Designing an antibody against a RelE/ParE family toxin

The surface this antibody covers has two adjoining parts: a pair of helices bearing both hydrophobic and charged side chains, and a patch of sheet that includes the N-terminal strand. It belongs to a RelE/ParE family toxin from an actinomycete type II toxin-antitoxin system. None of these antibodies has been made or assayed, so structures and outcomes alike are computed.

Target sequence: MSLAFEFHPEADAEFDADVFWYEDREPGLGRRFRMQVGAAVDAVVQDPEAWAVWPGWDREPVVRSKGVHSFSYRVVYFAQDDVLTIVAVANTKRRPGYWRDRVGV

Starting heavy-chain and light-chain variable domains: VH: EVQLVQSGAEVKKPGSSVKVSCKASGGTFINFAVSWVRQAPGQGLEWMGGISYFLDTANYAQKFQGRVTITADESTSTAYMELSSLRSEDTAVYYCARKPIFTPVFHSWGQGTLVTVSS VL: NFMLTQPHSVSESPGKTVTISCTRSSGDIRSNVVYWYQQRPGSAPTTVIYRNKVNPSGVPDRFSGSIDSSSNSASLTISGLKTEDEADYYCQSSDRRRDIVVFGGGTKLTVL

Here is the predicted structure of the unmutated complex.
């Protein structure tokens, strides 16, 4: 049985803003970024336990991440209560773990 | 925050068509999906369909397939819904609504457009 | 496709608790997240529950959502009812591909 997935509201807002930012730099770049994030999300939903635990994460729920092809981004997520939650589409140049307050218990 | 502003109320005769517009301000359609939802007097919300500019693809509820056309114009940040072969039962308030790219929740709604179908 | 069935109306006194059900006709209620909207007369809907349980900013904690897999349904519970809660309430879900949206029929809440 596949898990339903959703984005944390702040993750939605960041991702939408970054897609717009890329498209403004170069026509079509935002579309490519969206496509690659979508592919990473699909991979995460298909096999939620296949990807690396966030470095140093030692509490429940377990937080994992998957790299986004061609972009310096990672999809950061956890699974709880039969729902997979994407807490960030994190630019790897931002402060690591800036999204920690989005992980609910 | 993206604001959605819809075209004004319309009065139409049975058998005609109506085209309602929905203009986004403070952003573009590039990174979100636009849906159309109607509400007849005293009735509930009814999803008609939606479009994502990225995929240039519209999806329609089965009930409206063949009568509704949903399009978008990125250059003007405007979405359109056209409903043809109008009947009195199509009298309703028509809302446009925006959802995030991956999340099917509607956070931004237009003010609604009353379409009245009468002879 | 699927339908979401809600009671047509519910009523309760101020200060009490009311629960509004939303039953999915086919497919597992857990396969997609259920959202809830409040609509007052003359206004567009506003979101009151994210992700079955999570409230958006500005929505009081007395609004809560839940899932019952045995009845294939979701519920919106409003405790400490206030007269301002009088409105129509809609549940909403989607298919697995998240490209078909379905609203429940709506429930009119009267606060007596």
């Amino acid at each position: 049985m596949s898990l339903a997935f959703e984005f944390h509201p702040e993750a939605d807002a960041e991702f939408d803003a970054d897609v717009f930012w890329y498209e403004d730099r170069e026509p079509g770049l935002g579309r490519r970024f969206r496509m690659q994030v979508g592919a990473a999300v699909d991979a995460v939903v298909q096999d939620p336990e296949a990807w690396a635990v966030w470095p140093g994460w030692d509490r429940e729920p377990v937080v994992r991440s998957k790299g986004v092809h061609s972009f310096s981004y990672r999809v950061v997520y956890f699974a709880q209560d039969d729902v997979l939650t994407i807490v960030a589409v994190a630019n790897t140049k931002r402060r690591p773990g800036y999204w920690r307050d989005r992980v609910g218990v | 925050e993206v604001q959605l502003v819809q075209s004004g109320a319309e009065v139409k005769k049975p058998g005609s068509s109506v085209k309602v517009s929905c203009k986004a301000s403070g952003g573009t359609f590039i990174n979100f999906a636009v849906s159309w939802v109607r509400q007849a007097p005293g009735q509930g919300l009814e999803w008609m369909g939606g479009i994502s500019y990225f995929l240039d693809t519209a999806n329609y509820a089965q009930k409206f397939q063949g009568r509704v056309t949903i399009t978008a114009d990125e250059s003007t940040s405007t979405a359109y819904m056209e409903l043809s072969s109008l009947r009195s039962e199509d009298t309703a308030v028509y809302y446009c609504a925006r959802k995030p790219i991956f999340t099917p929740v509607f956070h931004s709604w237009g003010q609604g457009t009353l379409v009245t179908v009468s002879s | 496709n699927f339908m979401l069935t809600q009671p047509h109306s519910v009523s309760e006194s101020p200060g009490k608790t009311v629960t509004i059900s939303c039953t999915r006709s086919s497919g597992d209620i857990r396969s997609n997240v259920v959202y809830w909207y409040q609509q007052r007369p003359g206004s567009a809907p506003t979101t009151v529950i994210y992700r079955n349980k999570v409230n958006p900013s500005g929505v009081p904690d007395r609004f809560s959502g839940s899932i019952d897999s045995s009845s294939n349904s979701a519920s919106l519970t409003i405790s400490g009812l206030k007269t301002e809660d009088e409105a129509d309430y809609y549940c909403q879900s989607s298919d697995r591909r998240r490209d078909i949206v379905v609203f429940g029929g709506g429930t009119k809440l009267t606060v007596l």

Numbering runs sequentially along each chain, without a standard antibody scheme. At the start, heavy-chain Phe54, Ile101 and Phe102 lie against the helices, while the light chain meets the strand around target Phe5 and Glu6. Each trial modifies the best design so far, called the parent sequence.

Trial 1 puts histidine in place of both heavy-chain Arg98 and light-chain Lys53; relative to the parent sequence, predicted binding deteriorates. Lys53 forms a salt bridge with target Asp81, which a mostly neutral histidine would struggle to keep, while Arg98 has no stable contact. The variant cannot be placed reliably, and either substitution may be responsible.

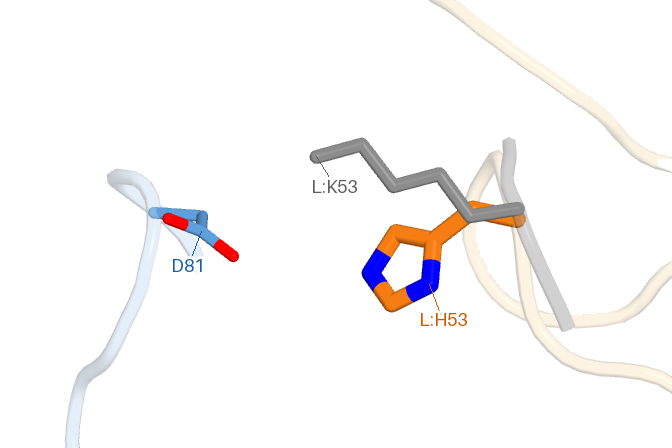
Histidine in place of light-chain Lys53 near target Asp81, with the old side chain gray, the new one orange and the target blue. Only one of the repeated predictions is pictured each time, with dashes for its possible hydrogen bonds; some don't hold up in repeat predictions, and the text doesn't count them.

In trial 2, the bottom line on threonine in place of heavy-chain Phe54 is poorer predicted binding. The ring, in CDR-H2, rests on target Val19, Gly30, Arg31 and Arg34. Threonine holds none of these, probably because it is too short. The antibody shifts, and heavy-chain Thr103 loses its hydrogen bond to target Asp12.

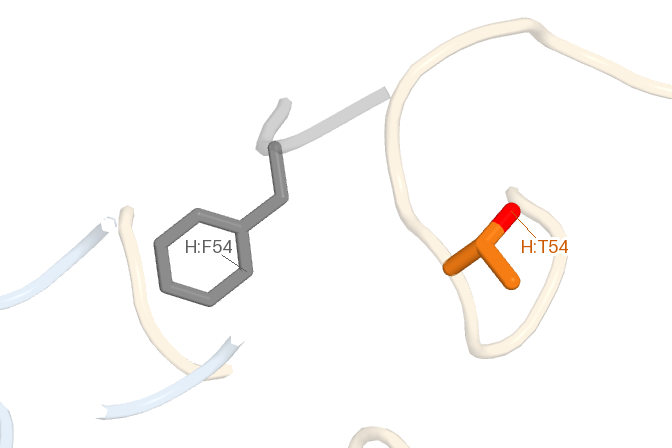
Threonine in place of heavy-chain Phe54, with the old binder overlaid on the new pose.

Once trial 3 puts asparagine in place of light-chain Val33 and phenylalanine in place of light-chain Tyr50, affinity is expected to be much lower. In the parent sequence, Val33 lies against target Glu6 and the framework residue Tyr50 against target Pro9. No dependable pose emerges, and the effects of adding an amide and removing a hydroxyl cannot be separated.

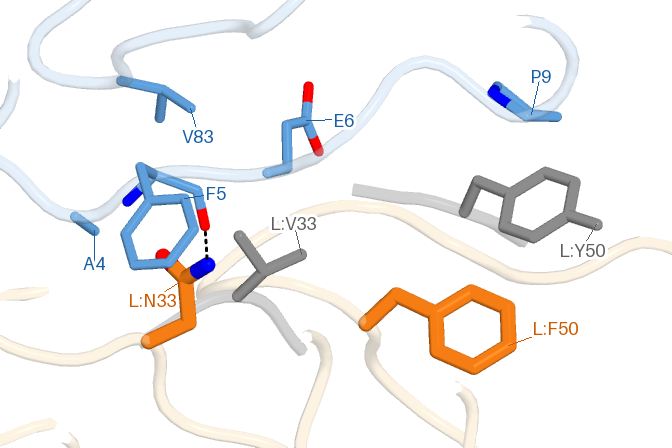
Asparagine and phenylalanine in place of light-chain Val33 and Tyr50, with target Glu6, Pro9 and Val83.

Trial 4 puts leucine in place of both light-chain Ser31 and Asn32; modelled binding deteriorates sharply. These small polar CDR-L1 residues only graze target Ala4. Leucines may be poorly buried at this edge, but the variant's placement is too uncertain to tell.

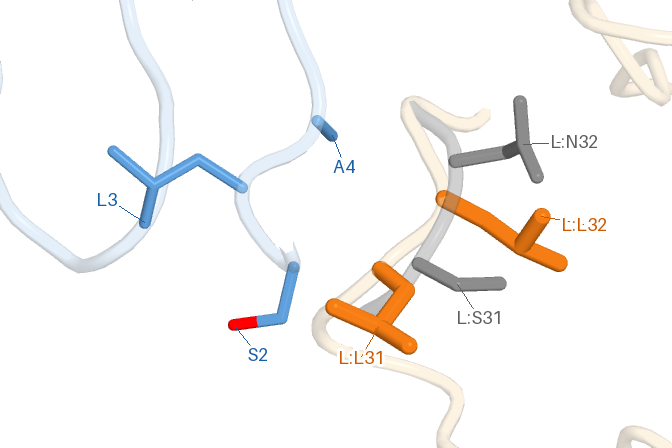
Leucines in place of light-chain Ser31 and Asn32, beside target Ser2, Leu3 and Ala4.

In trial 5, arginine in place of heavy-chain Phe102 with asparagine in place of light-chain Val33 gives much poorer predicted binding. Phe102, in CDR-H3, nestles among target Phe7, Phe15, Arg34 and Gly38, an unpromising site for a positive charge. However, there is no trustworthy pose, and the asparagine, shared with trial 3, may also contribute.

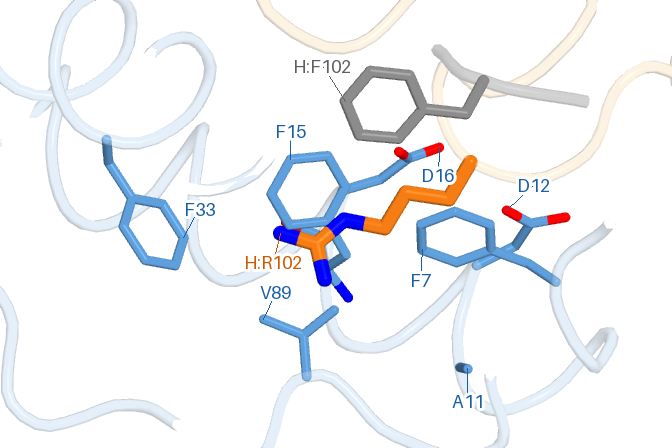
Arginine in place of heavy-chain Phe102, overlaid on the earlier pose near target Phe7, Asp12, Phe15 and Asp16.

Once trial 6 puts glutamate in place of light-chain Asn32 and phenylalanine in place of light-chain Asn52, expected affinity is much higher. Position 32 still just brushes target Ala4, and position 52 has no consistent contact before or after, so local contacts do not explain the gain. Elsewhere, light-chain Arg96 acquires a hydrogen bond to the backbone of target Phe5. Both substitutions pass into the parent sequence.

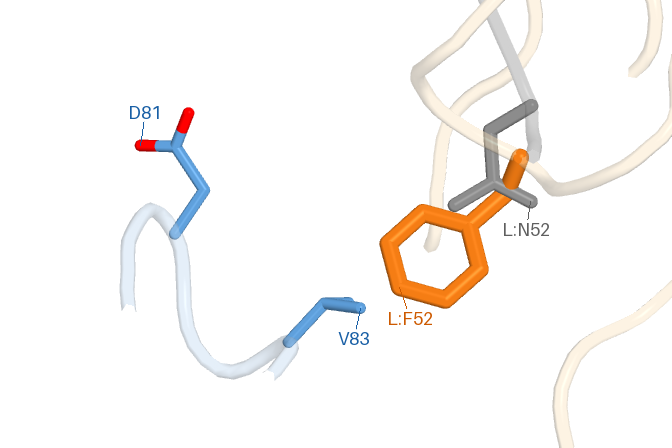
Phenylalanine in place of light-chain Asn52, with target Asp81 and Val83.

Trial 7 puts arginine in place of heavy-chain Phe102 alone; relative to the new parent sequence, predicted binding deteriorates greatly. The ring's packing against target Phe7, Phe15, Arg34, Val37 and Gly38 gives way to a positive charge beside Arg34. The antibody moves, and heavy-chain Ile101 leaves target Phe15 and Val19. Repulsion and lost hydrophobic burial are the likely causes.

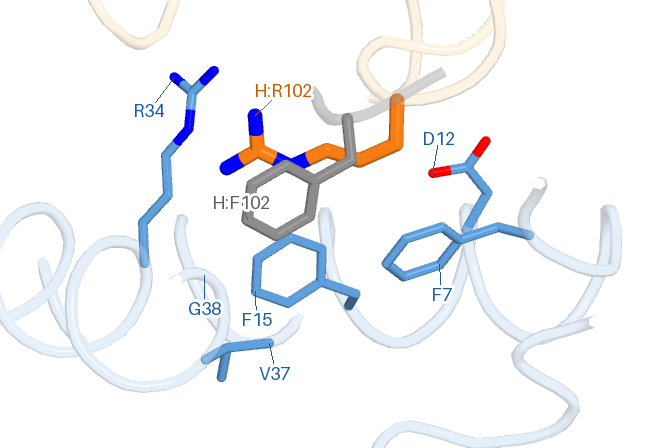
Arginine in place of heavy-chain Phe102 among target Phe7, Phe15, Arg34 and Val37.

For trial 8, the bottom line on leucine in place of light-chain Arg51 is poorer computed binding. Arginine lies along target Glu6 and Val83, whereas leucine hardly reaches Glu6. A long, positive side chain plausibly suits this acidic neighbour better.

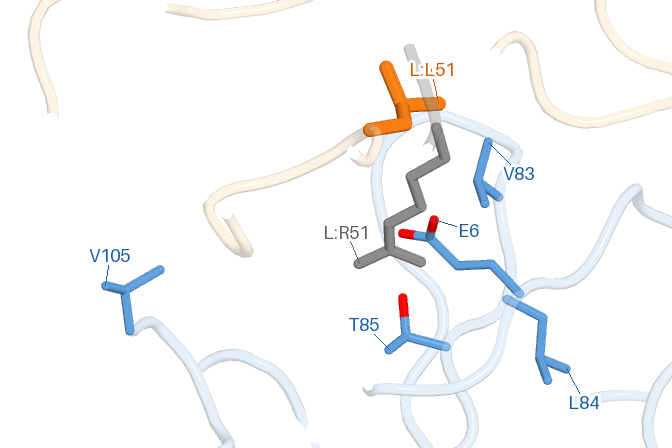
Leucine in place of light-chain Arg51, with target Glu6, Val83 and Val105.

With arginine in place of light-chain Tyr50 in trial 9, affinity is predicted to be higher. Tyr50 by now has no persistent target contact, and neither does arginine, so the effect appears indirect. Heavy-chain Thr103 gains a hydrogen bond to the backbone of target Phe7, and light-chain Val33 reaches target Val83. Arg50 joins the parent sequence.

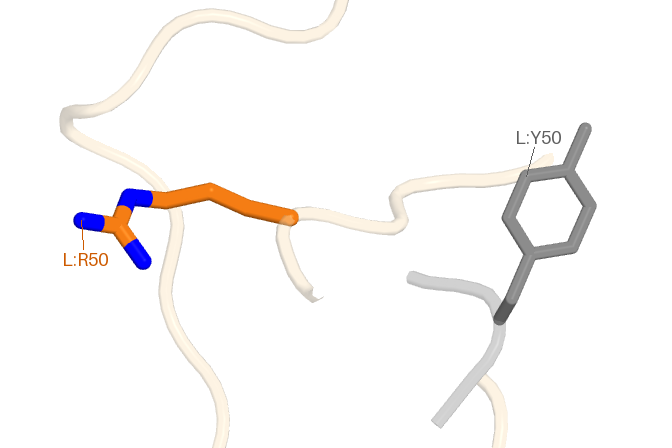
Arginine in place of light-chain Tyr50, with the old binder overlaid on the new pose.

Trial 10 puts isoleucine in place of light-chain Ser31; relative to the parent sequence, modelled binding deteriorates. Either side chain merely skims target Ala4, and the contacts offer no explanation.

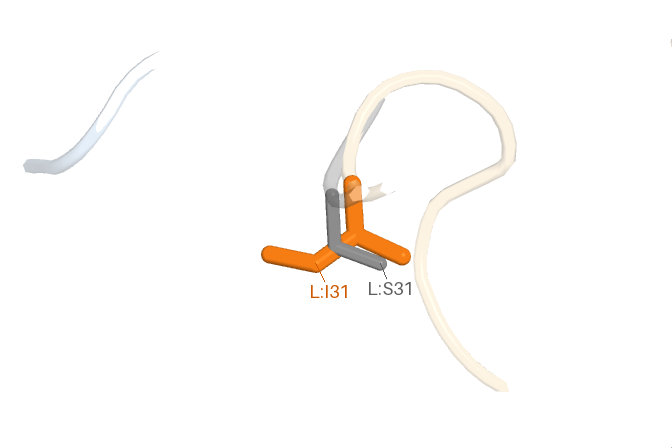
Isoleucine in place of light-chain Ser31.

In trial 11, glutamate in place of heavy-chain Asn31 with phenylalanine in place of light-chain Ser31 yields much poorer predicted binding. Glutamate gives up asparagine's contact with target Phe20, while the new ring finds target Val45 and Gln46. The pose changes, parting heavy-chain Tyr53 from target Phe20 and heavy-chain Phe54 from target Gly30 and Arg31. New packing at the rim apparently cannot repay losses on the helices.

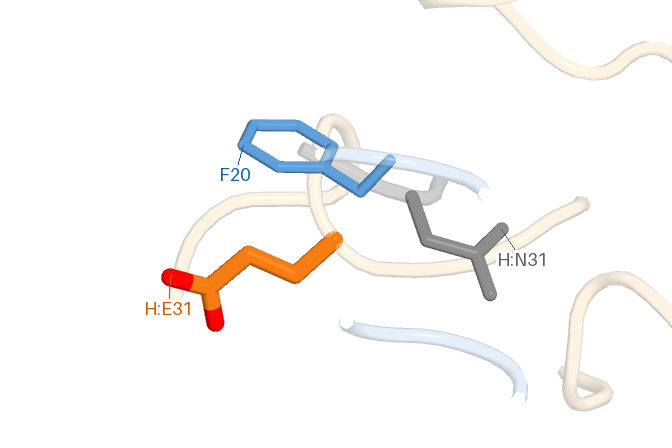
Glutamate in place of heavy-chain Asn31, with target Phe20.

Once trial 12 puts isoleucine in place of heavy-chain Phe29 and alanine in place of light-chain Arg96, expected affinity is much lower. Position 29 loses only a faint contact with target Ala17, though its ring may also support the loop. Alanine surrenders Arg96's packing and backbone hydrogen bond at target Phe5. Light-chain Arg98 takes over both, and heavy-chain Phe54 leaves target Gly30, so the source of the loss is ambiguous.

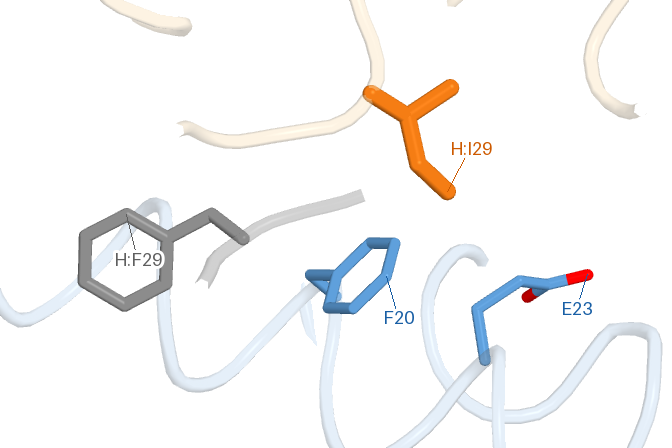
Isoleucine in place of heavy-chain Phe29 near target Phe20 and Glu23, with the old binder overlaid on the new pose.

Trial 13 puts leucine in place of light-chain Arg30 and lysine in place of light-chain Val33; predicted binding deteriorates steeply. Position 30 goes from grazing target Met1 and Ala4 to a backbone hydrogen bond with Ala4. Lysine stays against target Glu6 without forming a salt bridge, and loses target Val83. Hydrogen bonds from light-chain Tyr35 to target Glu6 and heavy-chain Thr103 to target Phe7 disappear, perhaps because lysine crowds the strand.

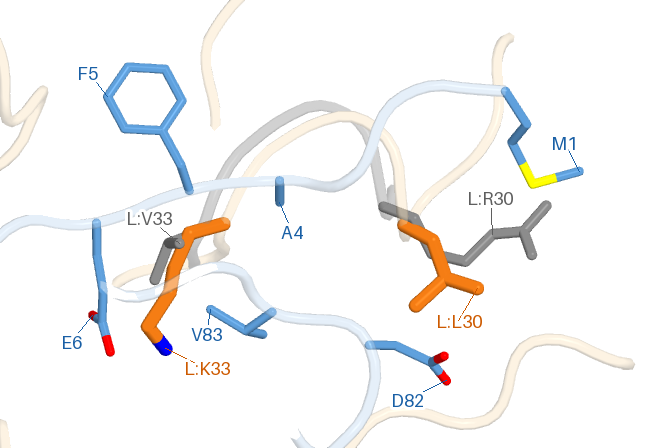
Leucine and lysine in place of light-chain Arg30 and Val33, with target Ala4, Glu6 and Val83.

For trial 14, the bottom line on leucine in place of heavy-chain Phe29 and isoleucine in place of light-chain Val33 is poorer modelled binding. Isoleucine keeps valine's contacts and adds target Phe5, while leucine loses the slight touch on target Ala17. The heavy chain gains some contacts, but its Asp56 loses a salt bridge to target Arg31 and its Ile101 a backbone hydrogen bond to target Asp16. These polar losses may outweigh the added packing.

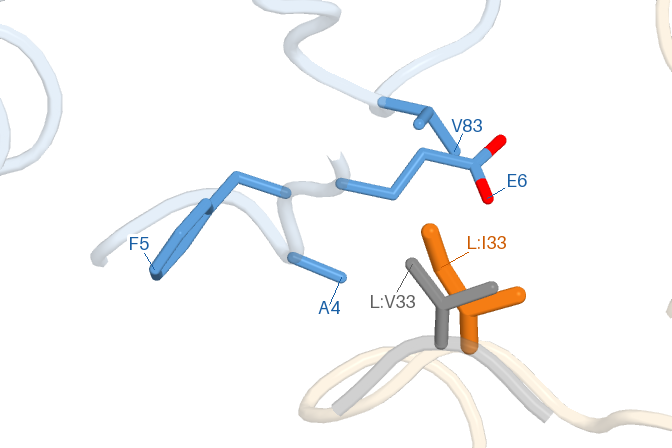
Isoleucine in place of light-chain Val33, with target Phe5, Glu6 and Val83.

With arginine in place of heavy-chain Phe54 in trial 15, affinity is expected to be lower. Arginine keeps contact with target Glu23, forms a salt bridge with target Asp24 and makes a backbone hydrogen bond to target Arg31. It gives up the ring's packing across both helices, however. Together with trial 2, this suggests that broad aromatic coverage matters here.

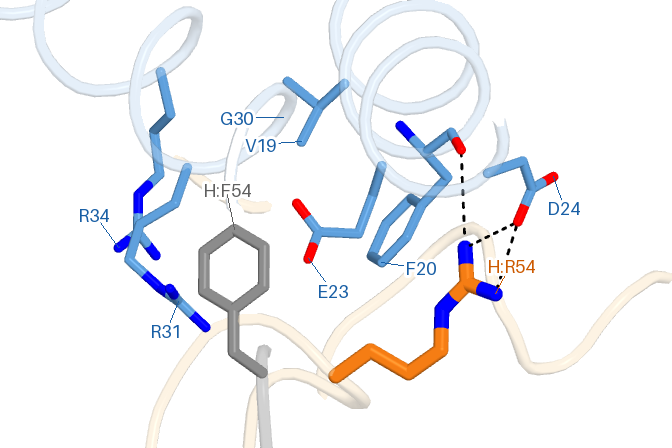
Arginine in place of heavy-chain Phe54, with target Val19, Glu23, Asp24, Arg31 and Arg34.

Trial 16 puts alanine in place of heavy-chain Asp56; relative to the parent sequence, computed binding deteriorates. The salt bridge with target Arg31 vanishes, and heavy-chain Tyr53 and Phe102 lose target Phe20 and Val37, respectively. The charge pair probably helps seat the heavy chain.

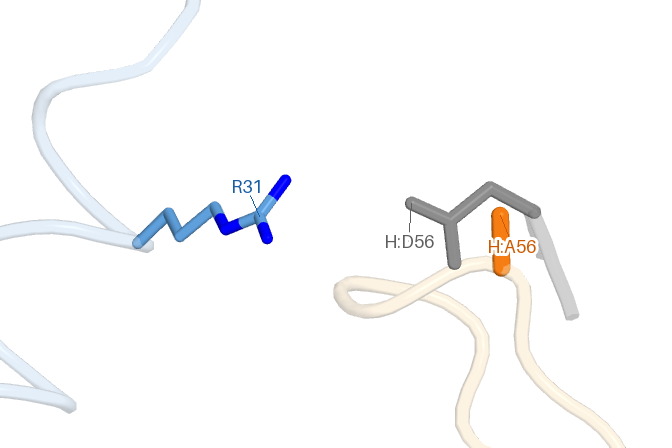
Alanine in place of heavy-chain Asp56, with target Arg31.

In trial 17, valine in place of heavy-chain Ile101 with leucine in place of light-chain Arg96 gives much poorer predicted binding. Ile101 spans target Phe15, Asp16, Val19, Phe20 and Arg34, while valine, just one carbon smaller, retains only Arg34. Leucine still rests on target Phe5, but its side chain cannot donate the hydrogen bond. Both losses may matter.

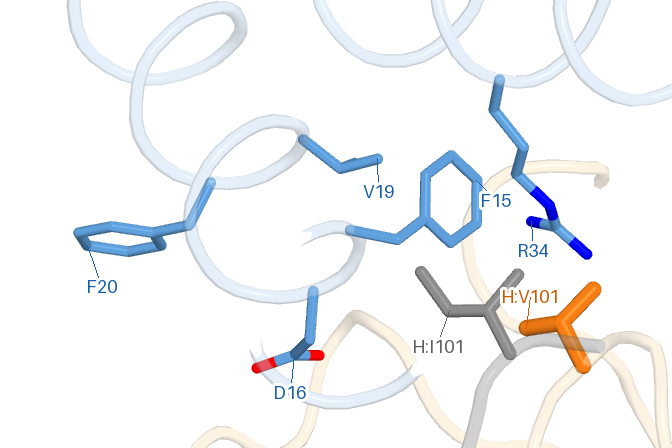
Valine in place of heavy-chain Ile101, with target Phe15, Asp16, Val19, Phe20 and Arg34.

The best design comes from trial 9 and is predicted to bind far better than the start. It carries light-chain Glu32, Arg50 and Phe52. In its confidently modelled interface, Phe52 lies against target Glu6, His8, Pro9 and Thr85, contacts not established when it first enters.

Final sequence: VH: EVQLVQSGAEVKKPGSSVKVSCKASGGTFINFAVSWVRQAPGQGLEWMGGISYFLDTANYAQKFQGRVTITADESTSTAYMELSSLRSEDTAVYYCARKPIFTPVFHSWGQGTLVTVSS VL: NFMLTQPHSVSESPGKTVTISCTRSSGDIRSEVVYWYQQRPGSAPTTVIRRFKVNPSGVPDRFSGSIDSSSNSASLTISGLKTEDEADYYCQSSDRRRDIVVFGGGTKLTVL

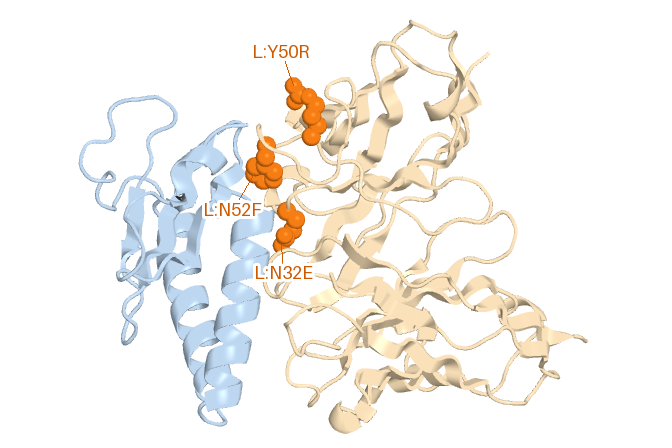
The final complex, with the target pale blue, the binder pale orange and the substituted side chains as orange spheres.

On the helices, the predictions favor aromatic rings at heavy-chain 54 and 102, an acid at heavy-chain 56 facing target Arg31, and probably isoleucine at heavy-chain 101. Along the strand, they favor light-chain Arg51, which pairs with target Glu6 in the final model, and hydrogen bonding from heavy-chain Thr103 and light-chain Tyr35 and Arg96. They also favor light-chain Arg50, Glu32 and Phe52 as a pair, and, on evidence from combined substitutions only, a compact valine at light-chain 33. They disfavor large hydrophobic side chains at light-chain 31 and any trade of the central aromatic rings for small or charged side chains, especially a positive charge beside target Arg34.